Substitutions in a minibinder against a Pseudomonas Hpt domain-containing protein

The target is an Hpt domain-containing protein from Pseudomonas.

Target sequence: MAGDIDLTSLEQLSRGDTASLQSLLQDLAASNEQDMARLMQLFTQHDVTGLADLAHRVKGGARIIKAQRLIQACEALESACAGLNSAVLTEAVDGLQQAMEQLEQQLAVNLI

Starting binder sequence: VSEAAKQYLLNARARFRNLFFDAAREGIEEFLRRREEAESEEEAEALEEELREFLEAYREMYERSEERWDRAFERLQQ

Predicted complex (target, then binder):
């Protein structure tokens, strides 16, 4: 798949203004990297409640930009956090890392 | 893909890679702090097993991440 985000939705959010679109996309990249750093920190700390809270917050942002793979990864992590299986939790964390990497790659290819 | 995009992706890969190294270091430091507070040999042994399992899962995630980035850059060559 070429990417997770819907550029049409991003253009609508920016109201078609190129400078506003660039600023929005730069903010998305910065937020994505901050979320990745936080994900790793919470995983290191074994903070399951924190992981669920992060997934919920990231999902909210992902819905605004219609980043479907990111939404799905967040839902998988929320579900894993509600369970008691550490292997399922680790796989869900890995899946969210993958989705965040893919988002970063799409931002680079489509913006620059 | 533009040269600017390729350079951005090289920098992003390095930043994401550093997150793995930073997290591993943080985990080891936290383990050392907890081990100093262990009140029994049984508690210390449980902490050591916990660390071993965490680092193994962590290494696997790191290796998968590197494979994903390798494939992403291979696609840029096409």
């Amino acid at each position: 798949m070429a990417g997770d985000i819907d550029l049409t939705s991003l253009e609508q959010l920016s109201r078609g203004d190129t400078a506003s679109l660039q600023s929005l996309l730069q903010d998305l990249a910065a937020s994505n990297e901050q979320d990745m750093a936080r994900l790793m920190q919470l995983f290191t700390q074994h903070d399951v409640t924190g992981l669920a809270d992060l997934a919920h917050r990231v999902k909210g942002g992902a819905r605004i930009i219609k980043a479907q793979r990111l939404i799905q990864a967040c839902e998988a992590l929320e579900s894993a956090c509600a369970g008691l299986n550490s292997a399922v939790l680790t796989e869900a964390v890995d899946g969210l890392q993958q989705a965040m990497e893919q988002l970063e790659q799409q931002l680079a290819v489509n913006l620059i | 893909v533009s040269e600017a995009a390729k350079q951005y992706l090289l920098n992003a890969r390095a930043r994401f890679r550093n997150l793995f190294f930073d997290a591993a270091r943080e985990g080891i430091e936290e383990f050392l702090r907890r081990r100093e507070e262990a009140e029994s040999e049984e508690e210390a042994e449980a902490l050591e097993e916990e660390l071993r399992e965490f680092l193994e899962a962590y290494r696997e995630m790191y290796e998968r991440s590197e494979e994903r980035w390798d494939r992403a850059f291979e696609r840029l060559q096409q």

All structures and outcomes here are computed rather than measured, with binding predicted from a model's score for the interface.

The first variant, p.Ala12Arg/p.Trp69Tyr, is far inferior by the score to the starting design. Binder Ala12, on helix 1, normally rests against target Glu104, while Trp69, on helix 2, lies over target Glu101 and Gln105. The variant cannot be placed reliably on the target, so there are no new contacts to tell us which substitution is responsible. The starting design remains the running best.

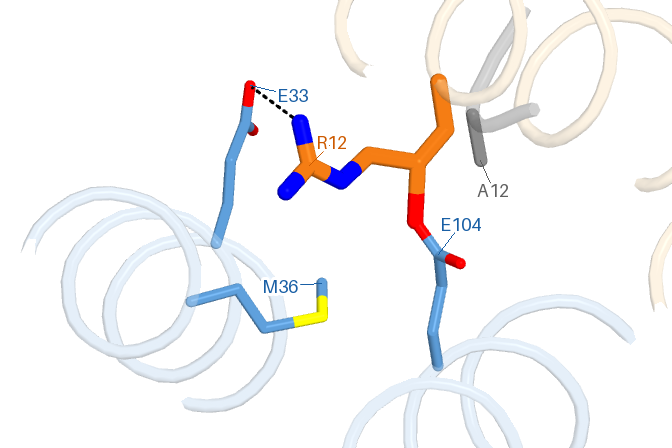
The p.Ala12Arg substitution with target Glu33, Met36 and Glu104; in close-ups the old side chain is gray, the new one orange and target residues blue. Each close-up shows one of several predicted models, with close polar atoms joined by dashes; the text counts only contacts that most of the models share.

With p.Ser65Asn/p.Ala72Thr, the design is inferior by the score. Thr72 packs and hydrogen-bonds against target Gln105, which alanine only grazed, but Asn65 gives up the serine's hydrogen bond to target Glu101. Binder Met61 and Trp69 also lose contact with target Asp94 and Gln105, respectively. These losses along helix 2 seem to outweigh the gain.

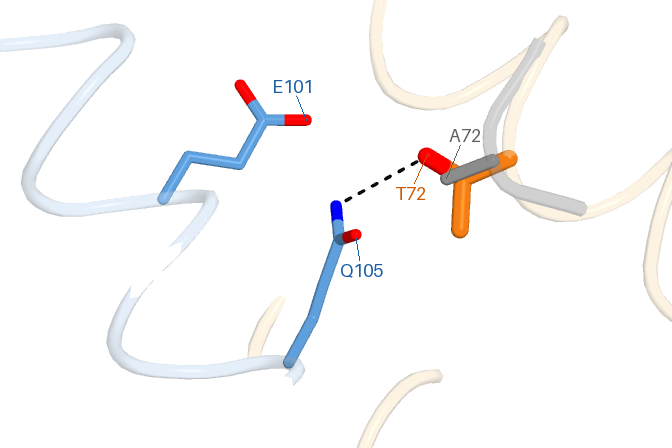
The p.Ala72Thr substitution with target Glu101 and Gln105.

By the score, p.Leu19Val/p.Ser65Asn is also inferior. Val19 keeps the leucine's contacts with target Met36 and Ala37 and adds Met40, and this time Asn65 does hydrogen-bond to target Glu101. The contacts do not explain the decline, although asparagine, a poor helix former, is common to both setbacks involving position 65.

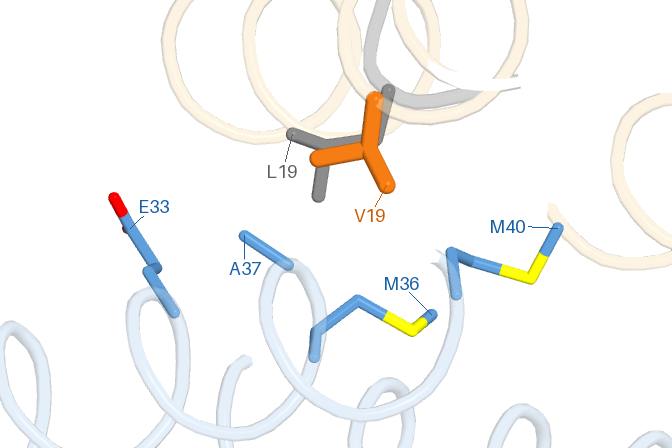
The p.Leu19Val substitution with target Glu33, Met36, Ala37 and Met40.

The variant p.Ala12Gln/p.Phe16His is far inferior by the score. Binder Phe16 sits among target Glu33, Met36, Glu101 and Glu104, whereas the smaller, more polar histidine packs against Met36 alone. Both new side chains hydrogen-bond to Glu104, but binder Tyr8 loses its own bond there and Trp69 comes away from Glu101. Extra polar contacts are probably poor compensation for the lost packing.

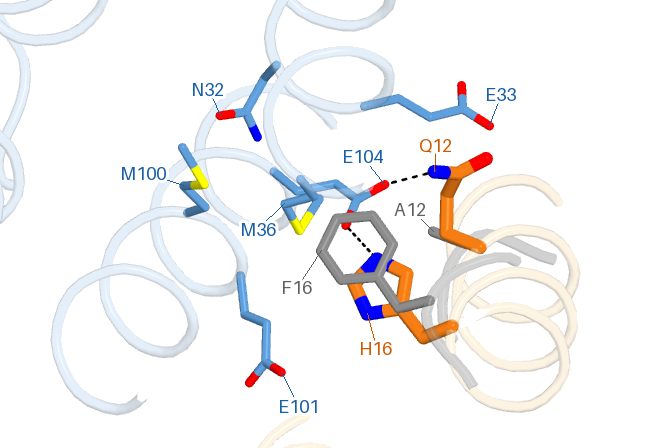
The p.Phe16His and p.Ala12Gln substitutions with target Asn32, Glu33, Met36, Met100, Glu101 and Glu104.

For p.Ala4Val/p.Arg64Gln, the result is far inferior by the score. Val4, near the start of helix 1, makes fuller contact with target Ile112 than alanine did. On helix 2, however, Arg64 formed salt bridges with target Glu91 and Asp94, and the shorter, neutral glutamine finds no lasting partner. Removing a positive charge from this acidic patch is the likelier cause.

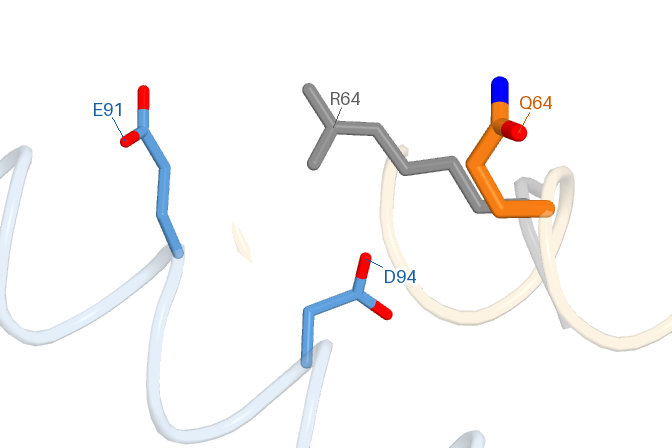
The p.Arg64Gln substitution with target Glu91 and Asp94.

The score puts p.Phe16Tyr/p.Leu19Phe about level with the running best. Tyr16 retains the phenylalanine's packing and adds hydrogen bonds to target Asn32, Glu104 and the backbone of Met100. Phe19 still covers target Met36 and Ala37 and extends to Glu33. There appears to be room for both rings, but no net benefit, and neither is kept.

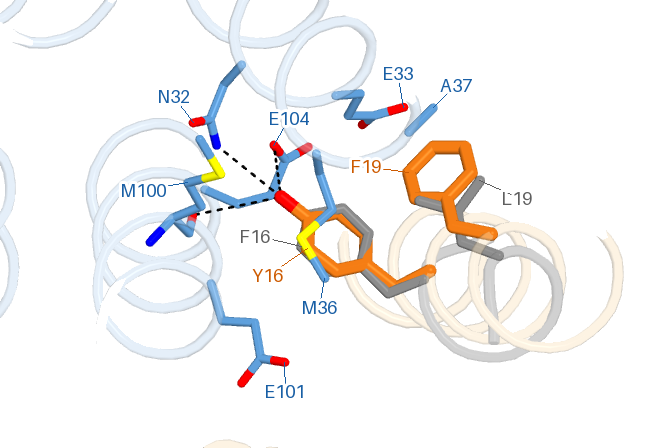
The p.Phe16Tyr and p.Leu19Phe substitutions with target Asn32, Glu33, Met36, Ala37, Met100, Glu101 and Glu104.

Next, p.Arg15Tyr/p.Arg64Ser proves far inferior by the score. Binder Arg15 paired with target Glu33, and Arg64 with target Glu91 and Asp94, so each helix loses a positive charge facing carboxylates. No dependable binding arrangement emerges. The result fits a need for charge complementarity, without showing which arginine matters more.

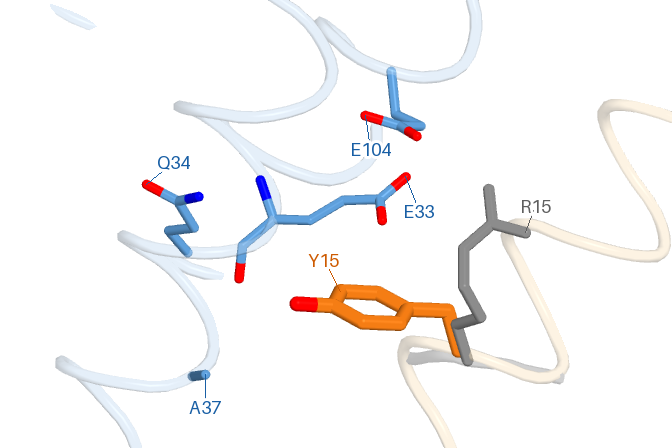
The p.Arg15Tyr substitution with target Glu33, Gln34, Ala37 and Glu104, with the variant laid onto the earlier design's pose.

The variant p.Leu9Ile/p.Glu50Ser is comparable by the score to the running best. Ile9 meets target Gln105 and Ala108 just as leucine did, and binder position 50 stays clear of the target with either residue. Binder Phe16, Leu19 and Met61 pick up some packing, to no overall effect, so the starting design stands.

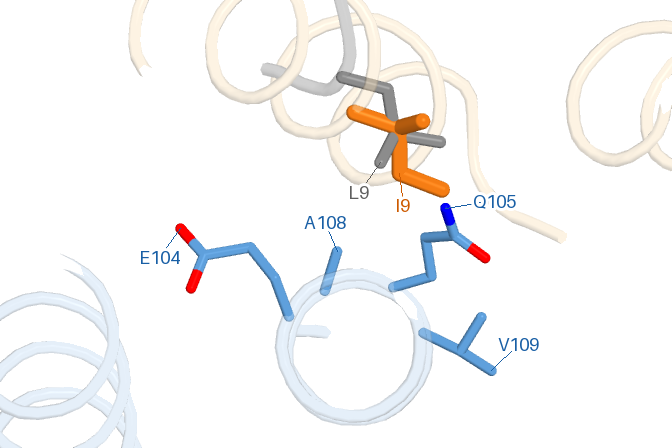
The p.Leu9Ile substitution with target Glu104, Gln105, Ala108 and Val109.

With p.Phe20Met/p.Ala57Ile, the design is superior by the score. Met20 keeps the phenylalanine's contact with target Gln97 but lets go of Met40. On helix 2, Ile57 reaches target Phe43, where alanine only brushed Thr90. Binder Phe16 now meets target Met100, and Ser65 gains a hydrogen bond to Gln97. A flexible methionine may let the helices settle more closely, or the added hydrophobic bulk at 57 may help. Both substitutions carry forward in the new running best.

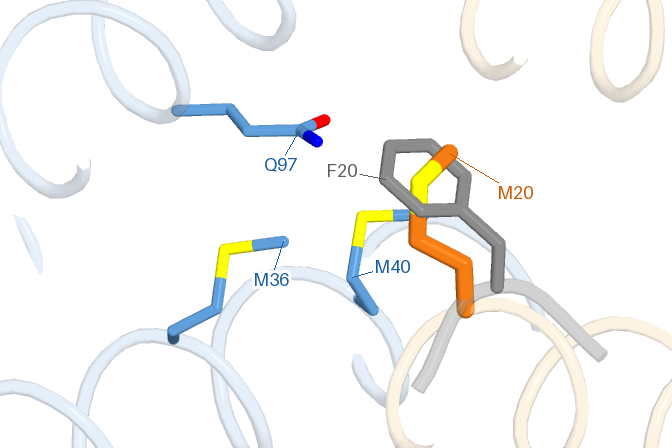
The p.Phe20Met substitution with target Met36, Met40 and Gln97.

On this background, p.Phe54Leu/p.Ile57Thr is about equivalent by the score. Leu54 all but loses the phenylalanine's contact with target Thr44, while Thr57, branched like isoleucine, still lies against target Phe43. This part of helix 2 appears tolerant of smaller side chains, and isoleucine itself may not be essential to the preceding gain. The running best is unchanged.

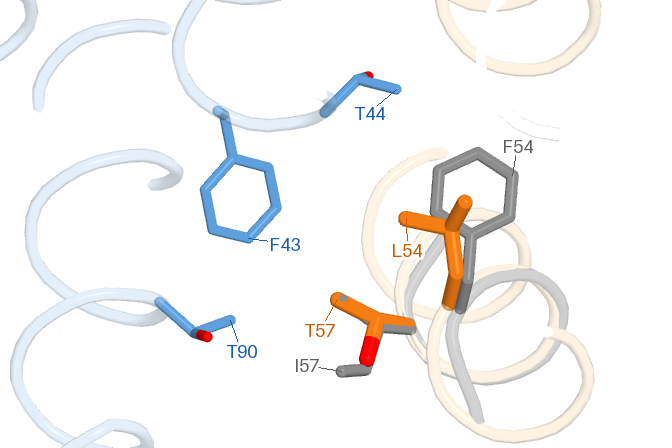
The p.Ile57Thr and p.Phe54Leu substitutions with target Phe43, Thr44 and Thr90.

By the score, p.Arg15Lys/p.Glu26Met is far inferior. In the running best, binder Arg15 bridges target Glu33 and Glu104, and Glu26 just skims target Gln41. Neither replacement holds a contact, and the binder shifts on the target, with Phe16, Met20 and Phe54 all losing packing. Since lysine retains the charge, the reach and multiple hydrogen-bond donors of arginine may be what counts, though the change at 26 could contribute.

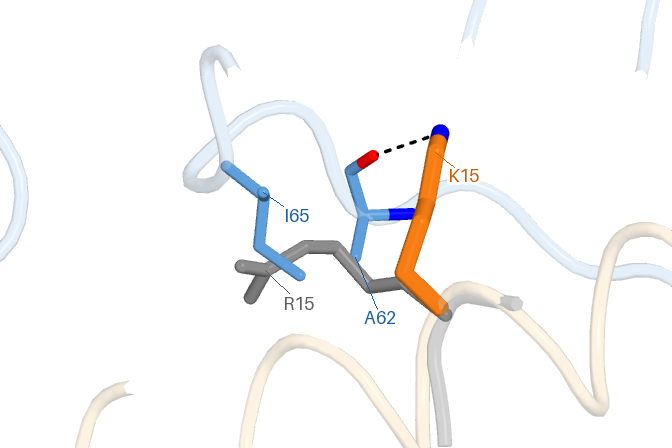
The p.Arg15Lys substitution with target Ala62 and Ile65, with the old binder laid onto the new pose.

The variant p.Phe16Ala/p.Glu26Gln is inferior by the score. Binder Gln26 skims target Gln41 as glutamate did, but Ala16 abandons all the ring's contacts, with target Glu33, Met36, Met100, Glu101 and Glu104. Binder Met20 and Ser65 also disengage from target Gln97, although Leu19 gains Met40. Taken with the histidine and tyrosine variants, this suggests that position 16 needs a large, mostly nonpolar ring.

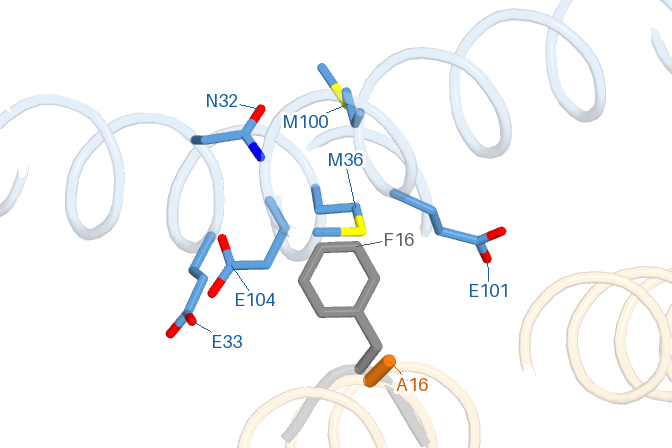
The p.Phe16Ala substitution with target Asn32, Glu33, Met36, Met100, Glu101 and Glu104.

For p.Ala12Arg/p.Asn18Glu, the outcome is superior by the score. Where alanine touched only target Glu104, Arg12 forms salt bridges with both Glu33 and Glu104 and hydrogen-bonds to the backbone of target Ala29. It takes over the Glu104 pairing from binder Arg15. Binder Met20 gains contact with target Met40 and the backbone of Ala23 bonds to target Thr44, while Phe16 leaves Glu33 and Ile57 leaves Phe43.

Binder position 18 has no steady contact before or after, so an arginine spanning two carboxylates is the more plausible source of the gain. That also casts suspicion on p.Trp69Tyr in the first variant, although the background differs. Both substitutions join the running best.

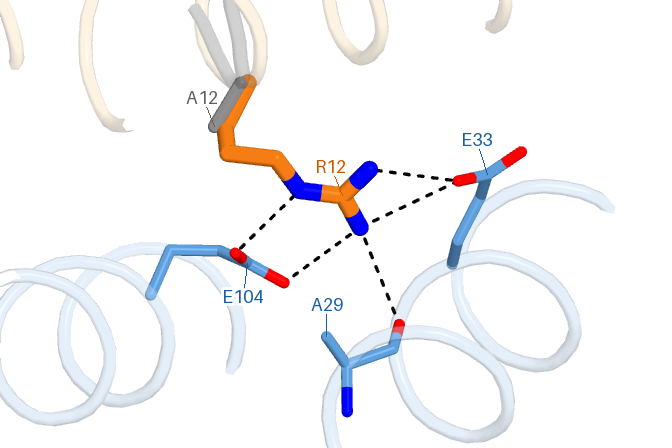
The p.Ala12Arg substitution with target Ala29, Glu33 and Glu104.

The score rates p.Phe54Leu/p.Arg68Phe far inferior to this design. Binder Phe54 lay against target Phe43 and Thr44, while Arg68 bridged target Asp94 and Glu101 and rested on Gln98. The variant has no convincing docked position. Because Leu54 was tolerated earlier, the likelier problem is an uncharged ring at 68, which cannot pair with either carboxylate.

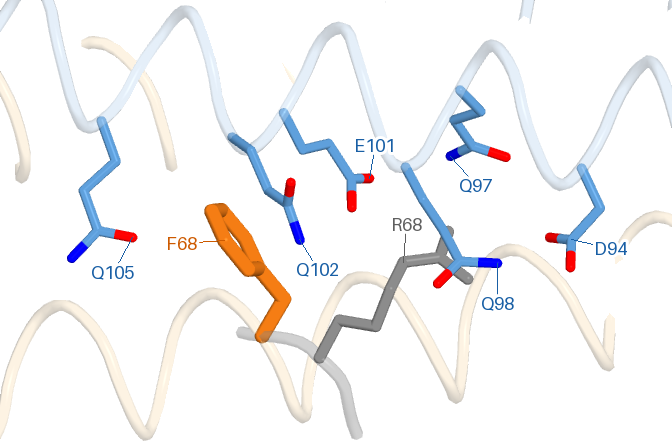
The p.Arg68Phe substitution with target Asp94, Gln97, Gln98, Glu101, Gln102 and Gln105.

The variant p.Tyr8Asp/p.Arg12Ile is likewise far inferior by the score. Binder Tyr8 hydrogen-bonded to target Glu104 and covered Ala108 and Leu111. Aspartate would bring a negative charge near that glutamate, and isoleucine cannot reproduce the salt bridges of Arg12. Either could be damaging, but the predicted complex is too uncertain to separate them.

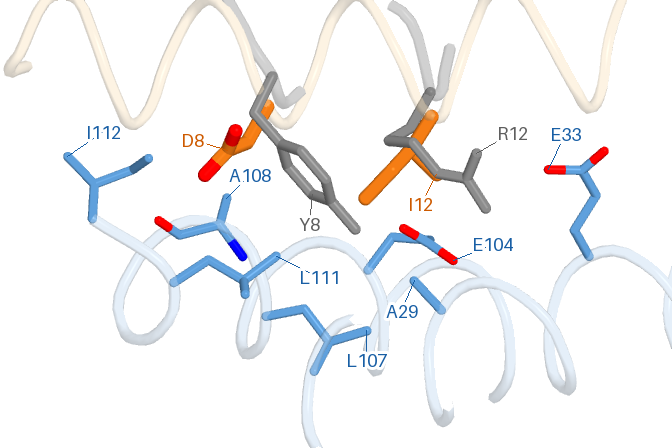
The p.Arg12Ile and p.Tyr8Asp substitutions with target Ala29, Glu33, Glu104, Leu107, Ala108, Leu111 and Ile112, with the variant laid onto the earlier design's pose.

With p.Met61Pro/p.Trp69Tyr, the design is far inferior by the score and again lacks a reliable placement. Binder Met61 nestled among target Met40, Phe43, Val93 and Asp94, and Trp69 lay on target Glu101. Proline would remove that long hydrophobic side chain and probably distort helix 2. Still, both variants carrying Tyr69 fare badly, so proline cannot be given all the blame.

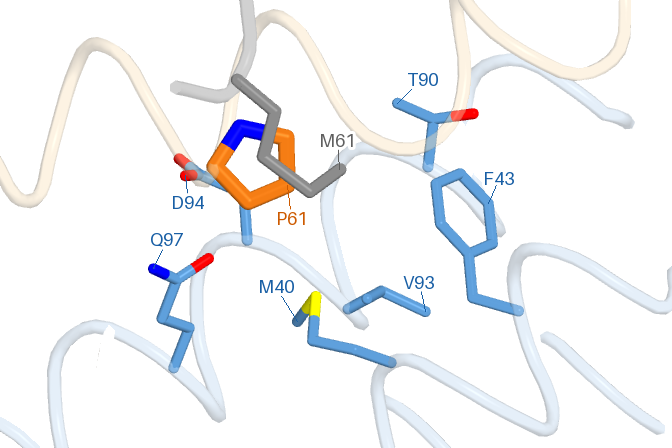
The p.Met61Pro substitution with target Met40, Phe43, Thr90, Val93, Asp94 and Gln97, with the variant laid onto the earlier design's pose.

By the score, p.Leu19Val/p.Phe31Tyr is on a par with the running best and is not kept. Val19 again adds target Met40 to the leucine's Met36 and Ala37, while binder position 31 stays off the interface. Nearby gains and losses seem to cancel: binder Glu26 bonds to target Gln45 and Ile57 regains Phe43, but Met20 leaves Met40, and Ala23 and Tyr58 leave Thr44. Valine's tolerance here points toward Asn65 as the liability in their earlier pairing.

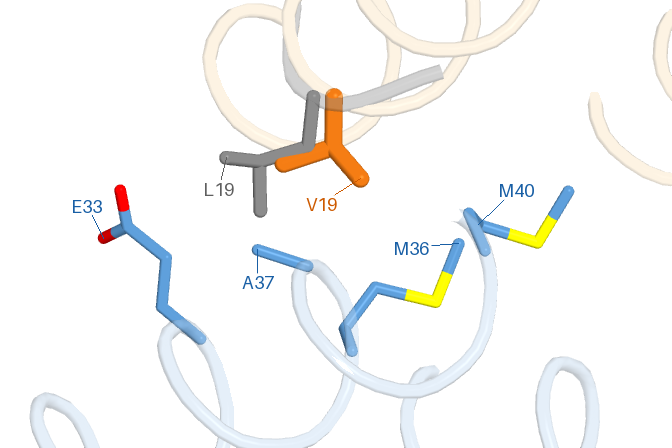
The p.Leu19Val substitution with target Glu33, Met36, Ala37 and Met40.

The best design overall carries p.Ala12Arg/p.Asn18Glu/p.Phe20Met/p.Ala57Ile. It is far superior by the score to the starting design, and its interface is predicted with confidence.

Final binder sequence: VSEAAKQYLLNRRARFRELMFDAAREGIEEFLRRREEAESEEEAEALEEELREFLEIYREMYERSEERWDRAFERLQQ

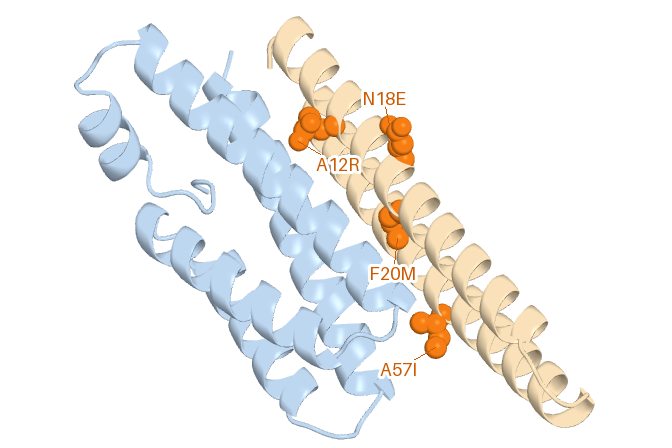
The whole final complex, with the target pale blue, the binder pale orange and side chains that differ from the start as orange spheres.

The predictions favor a binder that combines hydrophobic packing with arginines facing the target's acidic residues. On helix 1, Arg12 spans target Glu33 and Glu104, and Arg15 reinforces Glu33. On helix 2, Arg64 pairs with target Asp94, and Arg68 with Asp94 and Glu101. Every variant that replaces one of these arginines fares much worse, even with lysine, though each includes a second substitution.

For packing, the predictions favor phenylalanine or tyrosine at binder position 16, against target Met36 and Met100, with Met20, Tyr58 and Met61 covering the surface around target Met40 and Phe43. Binder Tyr8 supplies both a ring over target Ala108 and Leu111 and a hydrogen bond to Glu104, while the small Ser65 bonds to target Gln97 and Glu101. There is more latitude at binder positions 9, 19 and 54, where other hydrophobic residues are tolerated, and at 57, which accepts isoleucine or threonine.

The changes that appear best avoided are alanine or histidine at binder position 16, aspartate at 8, proline at 61, asparagine at 65 and tyrosine at 69. Above all, the predictions favor keeping the salt bridges and central packing intact, since added hydrogen bonds alone do not reliably improve predicted binding.